# A nanobody against a HicB-like antitoxin: swaps in the binding loops

The target is a bacterial protein with a HicB-like antitoxin domain, from a family that typically neutralises a partner toxin called HicA.

Target sequence: MVDTAAARSALECGSEAAAAAALANGMRYVVIIEKGASSFGAYVPDLPGCAAVGETREEALRLIRKAVDLHVSSMREHGDPLPEPTSSTEYVQV

The site combines three kinds of surface. A helix offers E59, R62, L63, K66, A67 and L70. Strands offer E34, K35, G41, A42, Y43, A51, A52 and V53. Loops add G36, A37, S38, S39 and E55. Greasy, charged and polar groups therefore sit close together.

The binder is a nanobody, numbered sequentially along the chain shown, which contacts its target mainly through three loops, CDR1 to CDR3.

Starting binder sequence: QVQLVESGGGLVQAEGSLRLSCLVSGDISGYYNIGWYRQAPGKQREFVARILGNGVIEYADSVRGRFTISKDNSKKTLYLQMGSLQPEDTAVYYCRLLSFDDYWGQGTQVTVSS

Predicted starting complex, target first:
Amino acid sequence: MVDTAAARSALECGSEAAAAAALANGMRYVVIIEKGASSFGAYVPDLPGCAAVGETREEALRLIRKAVDLHVSSMREHGDPLPEPTSSTEYVQV
Amino acid sequence: QVQLVESGGGLVQAEGSLRLSCLVSGDISGYYNIGWYRQAPGKQREFVARILGNGVIEYADSVRGRFTISKDNSKKTLYLQMGSLQPEDTAVYYCRLLSFDDYWGQGTQVTVSS
């Protein structure tokens, strides 16, 4: 039984202590943070069009959580099913 | 390249109204936030209002309820409707577009007299 340690290591950048509180309907979506020249961008691979940009990493995280809430609310309003979270992250040693 | 040009500033008496415009030129595809900041003499530039790329609108507490931000995508123009203006609103108002790059206009002066 090694899946717990491997899962914790594999989810290092895609999982946060606050991420569990940000889940919509108990589902967890991966967030990708990208550093730009003067900004941080965030997007959710499993929710196409769900993105945010902020001046700091912390702001981008705050904004992407709001964006997910809005995206999910819009889908429910239109009767669309929430996509299955199928994305994950891994680290590869180089 | 993105360029931002503000207009609509001027002198107005207290309790008056003004509408600022920001014309956006250039290619602005992708996700971006667009909004208004202001700087009074001797003070740091401060946030006023913005529209996030997902359509969410945010206001500084000091202007909430008095100012309304909006945009017209067909005219590539961002607006700030300013009502109930007070002398404390006197500042240079800047349009800002934040994507992976950070773009600022040159500003427009708003002066509110008592």

Every structure and binding effect described here is computed; nothing has been measured. The starting binder's modelled placement on the target is too uncertain to trust, so its contacts cannot be listed. Each variant is compared with the parent, the best design so far.

## Y32L

Y32 sits in CDR1, and its contacts in the parent are unknown. If we introduced Y32L, should we expect the binder to improve?

No, a decline is expected, so the parent stays. The swap trades a polar-edged aromatic ring for a smaller, purely greasy side chain. Losing the ring may matter, but the variant has no reliable pose to show how.

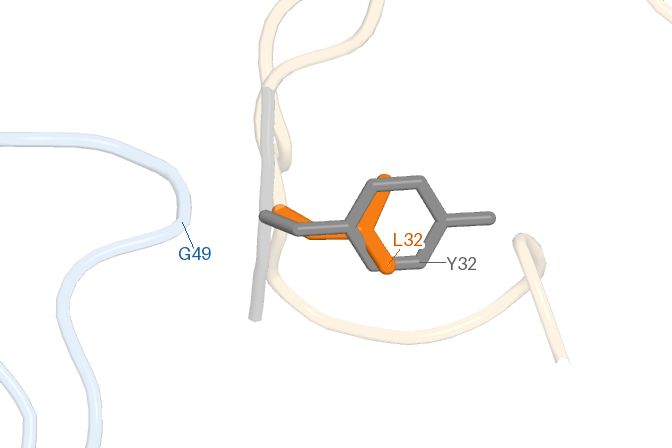
Close-up of Y32L near target residue G49, with the old side chain in gray, the new one in orange and the target in blue. Each close-up shows one of several predicted models, with close polar atoms joined by dashes; some don't hold up in repeat predictions, and the text doesn't count them.

## Y31F/L52R

Y31 is in CDR1 and L52 in CDR2; neither has a dependable contact in the parent. Suppose Y31F/L52R were introduced into the binder. What would happen to its binding?

It would probably weaken, and the parent is kept. Y31F removes only a hydroxyl, whereas L52R puts a positive charge where there was a greasy side chain. The second is the more drastic change, but the pair cannot show which swap is responsible.

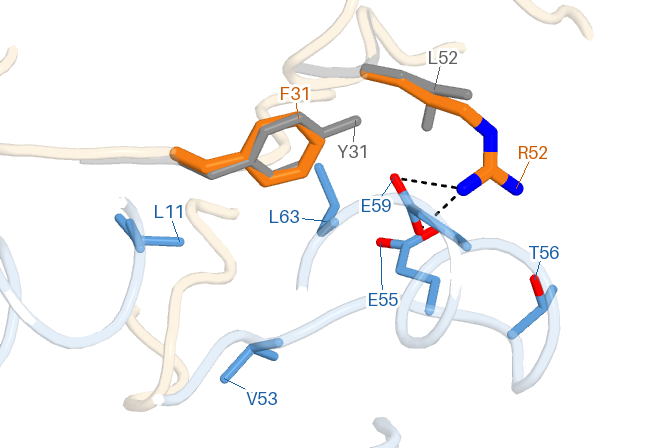
Y31F and L52R in close-up, with target residues including V53, E55, E59 and L63.

## N54D/D102E

N54 lies in CDR2 and D102 in CDR3, both with unknown contacts. Does the N54D/D102E variant lose affinity for the target?

Yes, a loss of affinity is predicted, and the parent stands. N54D adds a negative charge, while D102E keeps its charge and lengthens the side chain. Without a trustworthy pose, the blame cannot be divided.

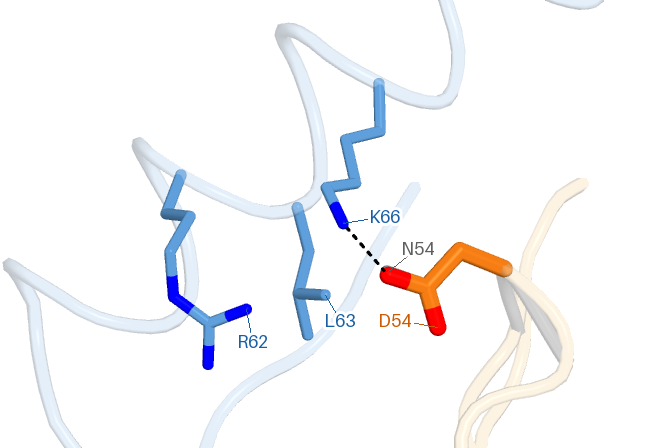
The N54D swap in close-up, with target residues R62, L63 and K66.

## R50Y

R50 is in CDR2, and its partners in the parent are unresolved. If R50Y were made, would you call the result a stronger or weaker binder?

Weaker, by prediction, so R50 remains. Tyrosine brings an aromatic ring but gives up arginine's positive charge. Since the site contains the acids E55 and E59, losing that charge is a plausible cause.

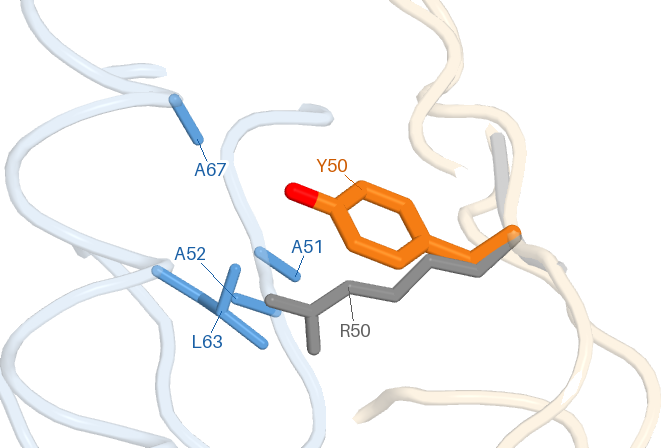
R50Y in close-up, with target residues A51, A52, L63 and A67.

## L98F/S99R

L98 and S99 are neighbours in CDR3, and the model cannot say what either touches. Comment on whether L98F/S99R favours or disfavours binding to the target.

It is predicted to disfavour binding, and the parent is unchanged. One swap enlarges a greasy side chain; the other replaces a small polar one with a long, charged one. Either could be at fault, and no contacts separate them.

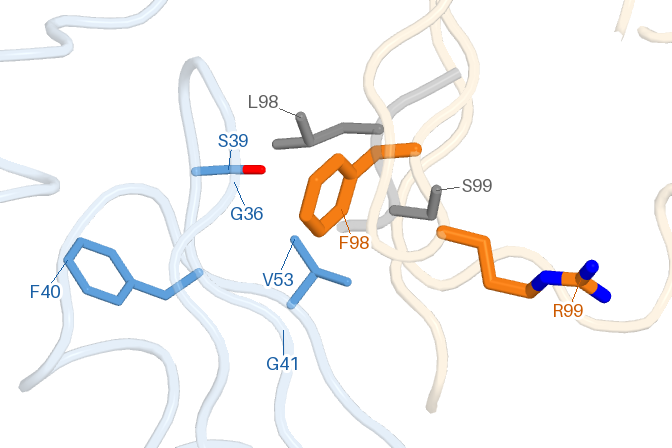
L98F and S99R in close-up, with target residues G36, S39, F40, G41 and V53.

## D102T

D102, in CDR3, has no established contact in the parent. I wonder if you could help me understand the effect of D102T on how well the binder recognises the target.

Recognition is expected to suffer, so D102 is retained. Threonine can still form hydrogen bonds but carries no negative charge. That loss may be the reason, though the uncertain pose cannot confirm it.

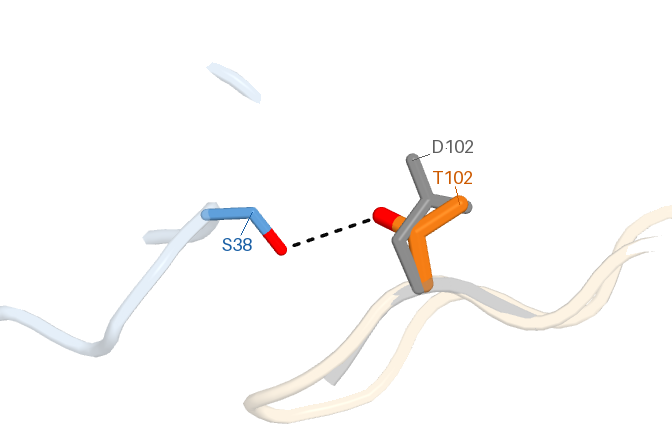
D102T in close-up, with target residue S38.

## V56F/L98R

V56 sits in CDR2 and L98 in CDR3, with the contacts of both unknown. If we introduced V56F/L98R, should we expect the binder to improve?

No, a decline is predicted, and the parent carries on. V56F adds aromatic bulk, while L98R exchanges a greasy side chain for a charged one. The result belongs to the pair, not to either swap alone.

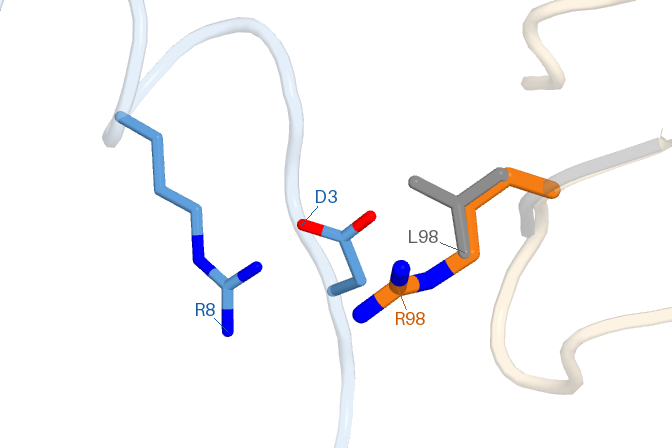
The L98R swap in close-up, with target residues D3 and R8.

## L98T

L98 is again the position in question, still without a dependable contact. Suppose L98T were introduced into the binder. What would happen to its binding?

It would probably weaken, so leucine stays. This variant isolates position 98: threonine is smaller and more polar, and that alone is enough for a predicted loss. Reduced greasy surface is a reasonable explanation, though not one the model can demonstrate.

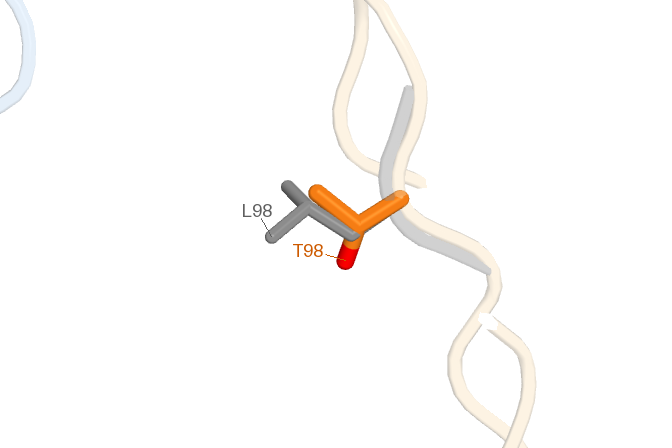
L98T in close-up, where no target residue is close enough to be drawn.

## N54D

Here the CDR2 swap is made without any change at D102, and N54's contacts are still unknown. Does the N54D variant lose affinity for the target?

Yes, affinity is predicted to fall, and N54 is kept. The acid is therefore enough to hurt by itself, whatever D102E contributes in the pair. A negative charge may suit the greasy part of the site poorly, but no reliable contacts test that idea.

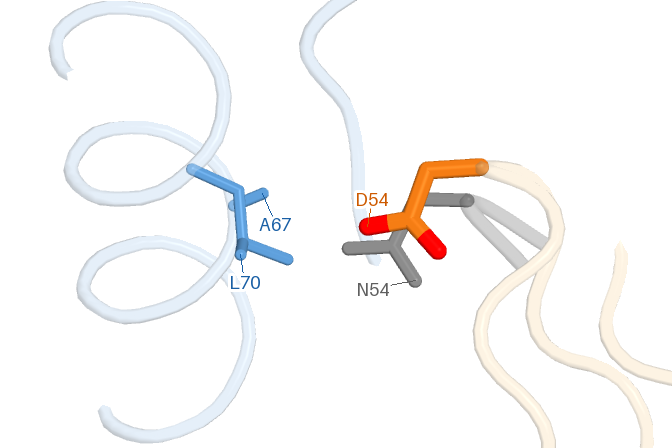
N54D in close-up, with target residues A67 and L70.

## E58D

E58 lies towards the end of CDR2, its role in the parent unclear. If E58D were made, would you call the result a stronger or weaker binder?

Weaker, according to the prediction, so E58 remains. Aspartate keeps the negative charge on a shorter side chain, so reach may matter. The available contacts do not explain the loss.

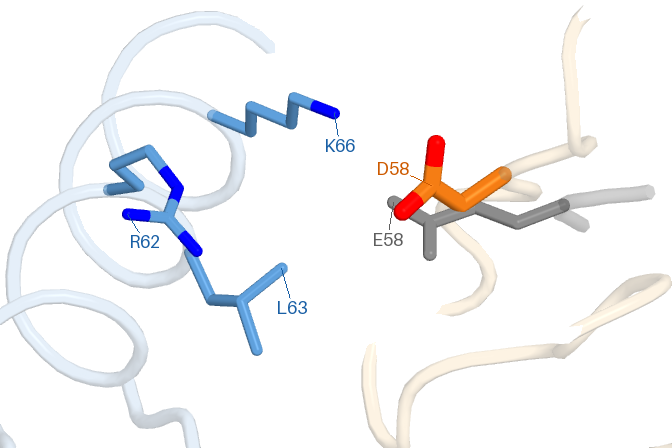
E58D in close-up, with target residues R62, L63 and K66.

## Y31G/R96S

Y31 is in CDR1 and R96 in CDR3; neither has a known partner. Comment on whether Y31G/R96S favours or disfavours binding to the target.

It is expected to disfavour binding, and the parent stays. The variant loses an aromatic side chain at one position and a positive charge at the other. Both losses are plausible causes, but they are not tested separately.

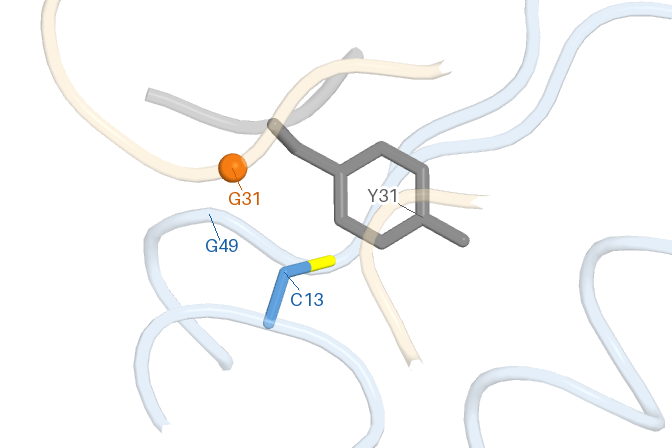
The Y31G swap in close-up, with target residues C13 and G49.

## N54I

N54 still has no dependable contact in CDR2. I wonder if you could help me understand the effect of N54I on how well the binder recognises the target.

Recognition is predicted to look essentially the same, so the parent is not replaced. Isoleucine is greasy and uncharged, which may explain why it avoids the loss seen with aspartate. Greasiness alone, however, brings no predicted gain.

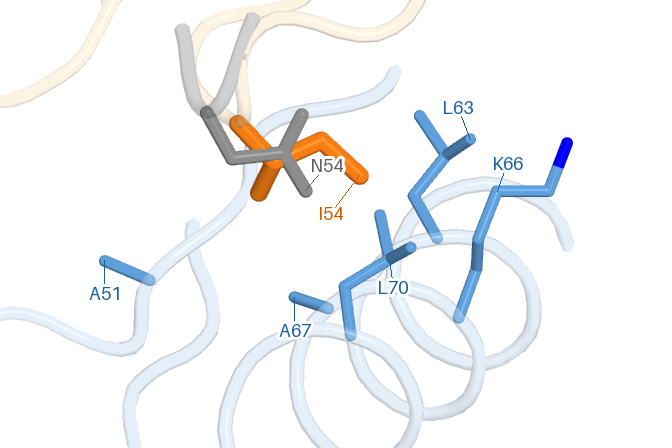
N54I in close-up, with target residues A51, L63, K66, A67 and L70.

## D101L

D101 is in CDR3, with its contacts unresolved. If we introduced D101L, should we expect the binder to improve?

No, a decline is expected, and D101 is kept. Leucine removes a negative charge and adds a greasy surface. Either change might matter, but no trusted contact shows which.

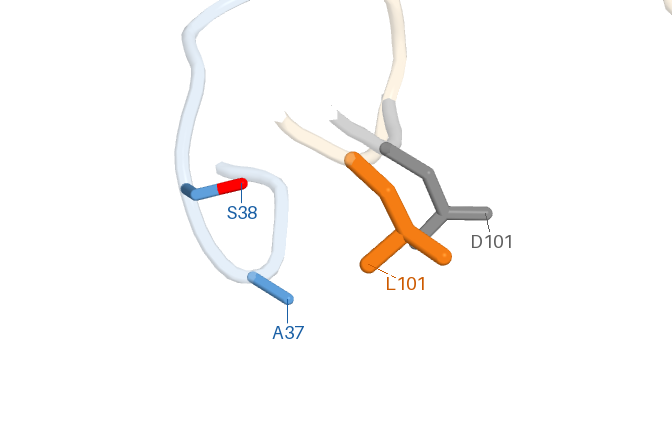
D101L in close-up, with target residues A37 and S38.

## N54F/S99G

N54 in CDR2 and S99 in CDR3 both lack known contacts in the parent. Suppose N54F/S99G were introduced into the binder. What would happen to its binding?

It would likely improve by a large margin, and this variant becomes the parent. The model now settles on a confident pose. F54 lies against A52, L63, K66, A67 and L70, while the backbone of G99 hydrogen-bonds to S39. A large aromatic side chain plausibly suits that mostly greasy patch, but the credit belongs to the pair.

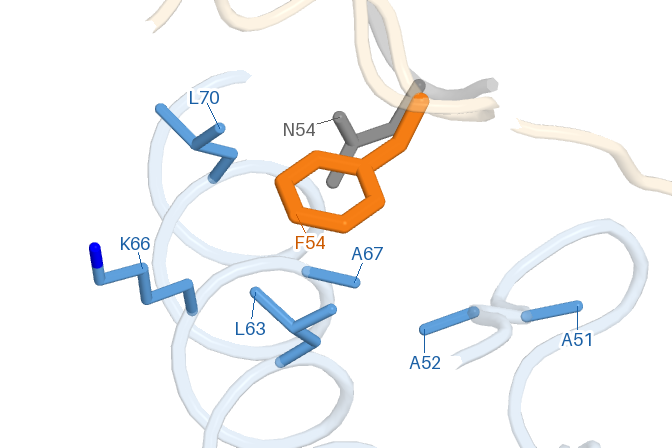
The N54F swap in close-up, with target residues A51, A52, L63, K66, A67 and L70.

## F100Y

In the new parent, F100 of CDR3 rests against G36. Does the F100Y variant lose affinity for the target?

No, affinity is predicted to be preserved, but without a gain, so F100 stays. Y100 touches G36 and A37, and its backbone hydrogen-bonds with A37, S38 and S39. These extra modelled bonds involve the backbone, not the added hydroxyl, and bring no predicted advantage.

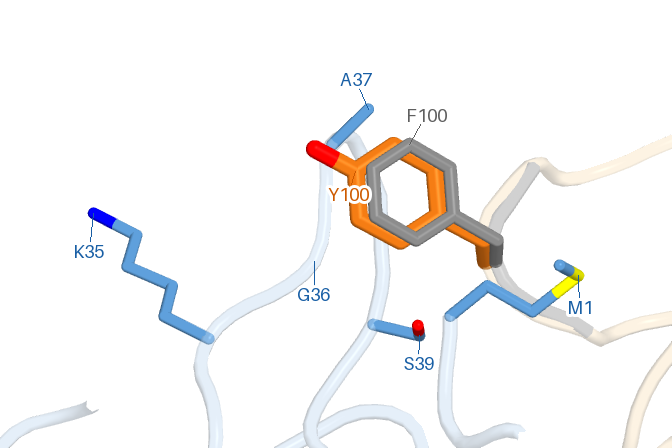
F100Y in close-up, with target residues M1, K35, G36, A37 and S39.

## G53S

G53, beside F54 in CDR2, makes no steady contact with the target. If G53S were made, would you call the result a stronger or weaker binder?

Stronger, by prediction, and G53S joins the parent. The serine side chain hydrogen-bonds to the backbone of A51. Glycine has no side chain to do this, so the added polar contact probably accounts for the gain.

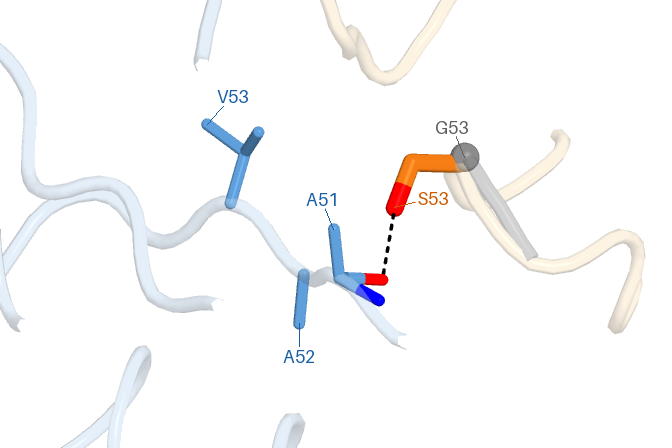
G53S in close-up, with target residues A51, A52 and V53.

## G99R

G99 in CDR3 uses its backbone to hydrogen-bond to S39. Comment on whether G99R favours or disfavours binding to the target.

It is predicted to disfavour binding, so G99 remains. R99 keeps the same backbone bond to S39, so the listed contacts do not explain the loss. A cost from the bulky, charged side chain is possible.

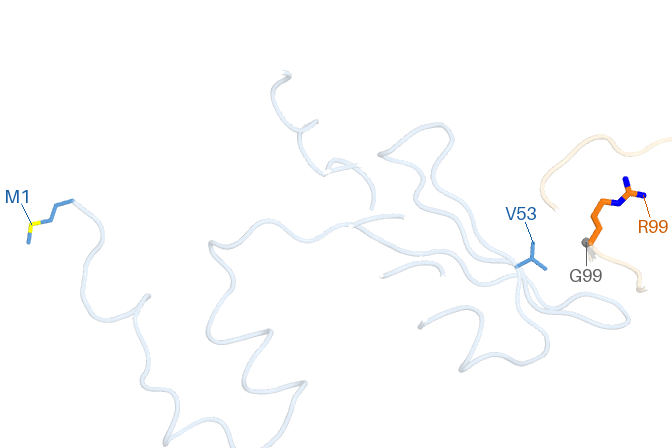
G99R in close-up, with target residues M1 and V53.

## Y31F

Y31, in CDR1, lies against V2 and A51 in the current parent. I wonder if you could help me understand the effect of Y31F on how well the binder recognises the target.

Recognition is expected to stay essentially the same, and Y31 is kept. F31 still meets A51 but no longer V2. The aromatic ring remains, which may be why losing the hydroxyl costs little in this setting.

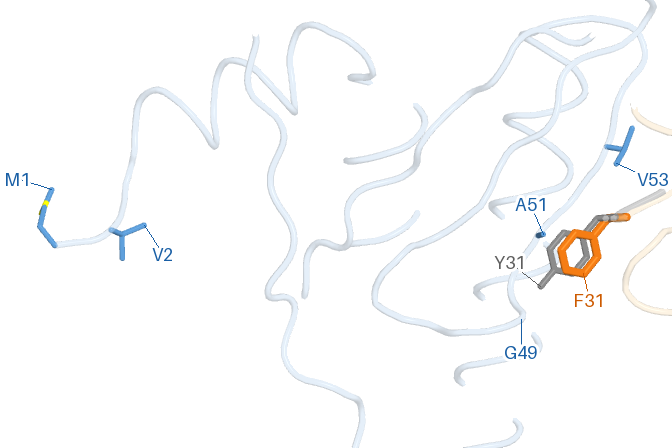
Y31F in close-up, with target residues M1, V2, G49, A51 and V53.

## F100L

F100 rests against G36, and its backbone hydrogen-bonds with A37 and S39. If we introduced F100L, should we expect the binder to improve?

Yes, improvement is predicted, and F100L is carried forward. L100 meets E34 and G36 and keeps the backbone bond with A37, but loses the one to S39. Elsewhere, Y31 gains hydrogen bonds to E34 and the backbone of A42, plus contact with G41, while L98 loses contact with E55. The smaller leucine may let the loops settle differently, making Y31's new contacts a likely part of the gain.

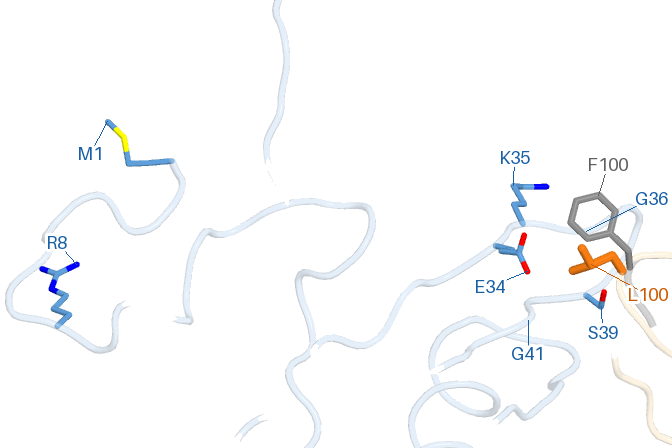
F100L in close-up, with target residues including E34, K35, G36, S39 and G41.

## The resulting design

The overall best design carries N54F/S99G, G53S and F100L, and is predicted to bind far better than the starting binder.

Final binder sequence: QVQLVESGGGLVQAEGSLRLSCLVSGDISGYYNIGWYRQAPGKQREFVARILSFGVIEYADSVRGRFTISKDNSKKTLYLQMGSLQPEDTAVYYCRLLGLDDYWGQGTQVTVSS

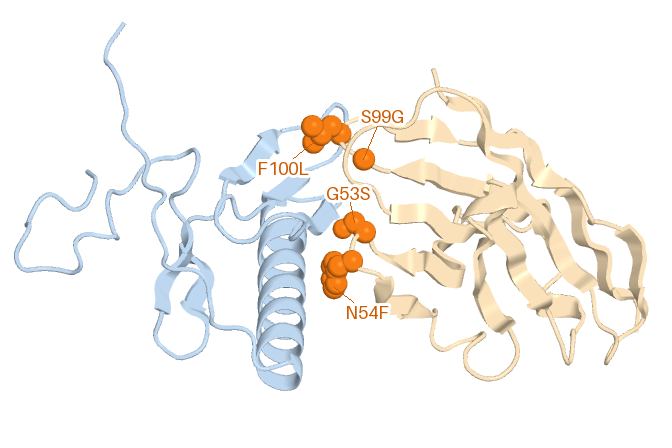
The whole final complex, with the target in pale blue, the binder in pale orange and the side chains that differ from the start as orange spheres.

## What this target wants from a binder

The predictions favour a large aromatic side chain at position 54, facing A52, L63, K66, A67 and L70. Aspartate there is predicted to hurt and isoleucine to change little. Phenylalanine's benefit was seen only alongside S99G, so its own share is unknown.

Next to it, a small polar side chain suits position 53, where serine reaches the backbone of A51. L52 meets L63, so a greasy residue fits there; the arginine variant is predicted to lose, though it also carried Y31F.

In CDR3, leucine is favoured at 100 over phenylalanine, with tyrosine no better than phenylalanine. Position 99 is best left as glycine: arginine is predicted to weaken binding there even with the S39 bond intact. L98 touches S39 and V53, and threonine in its place is predicted to hurt. Phenylalanine and arginine at 98 also appear in losing variants, but only in combinations.

Charge should be matched to the target's own. R50 pairs with E59, despite lying close to the like-charged R62, and R96 pairs with E55. Replacing R50 with tyrosine is predicted to cost binding; the case for R96 rests on its modelled contact and a paired variant. D102 hydrogen-bonds to S38, and threonine is a poor predicted substitute.

In CDR1, N33 bonds to the backbone of V53, while Y31 combines an aromatic surface with hydrogen bonds to E34 and the backbone of A42. Y31F was neutral before those bonds appeared, so the hydroxyl's present value is untested.

The things to avoid, on these predictions, are an acid at 54, arginine at 99 and the loss of positive charge at 50.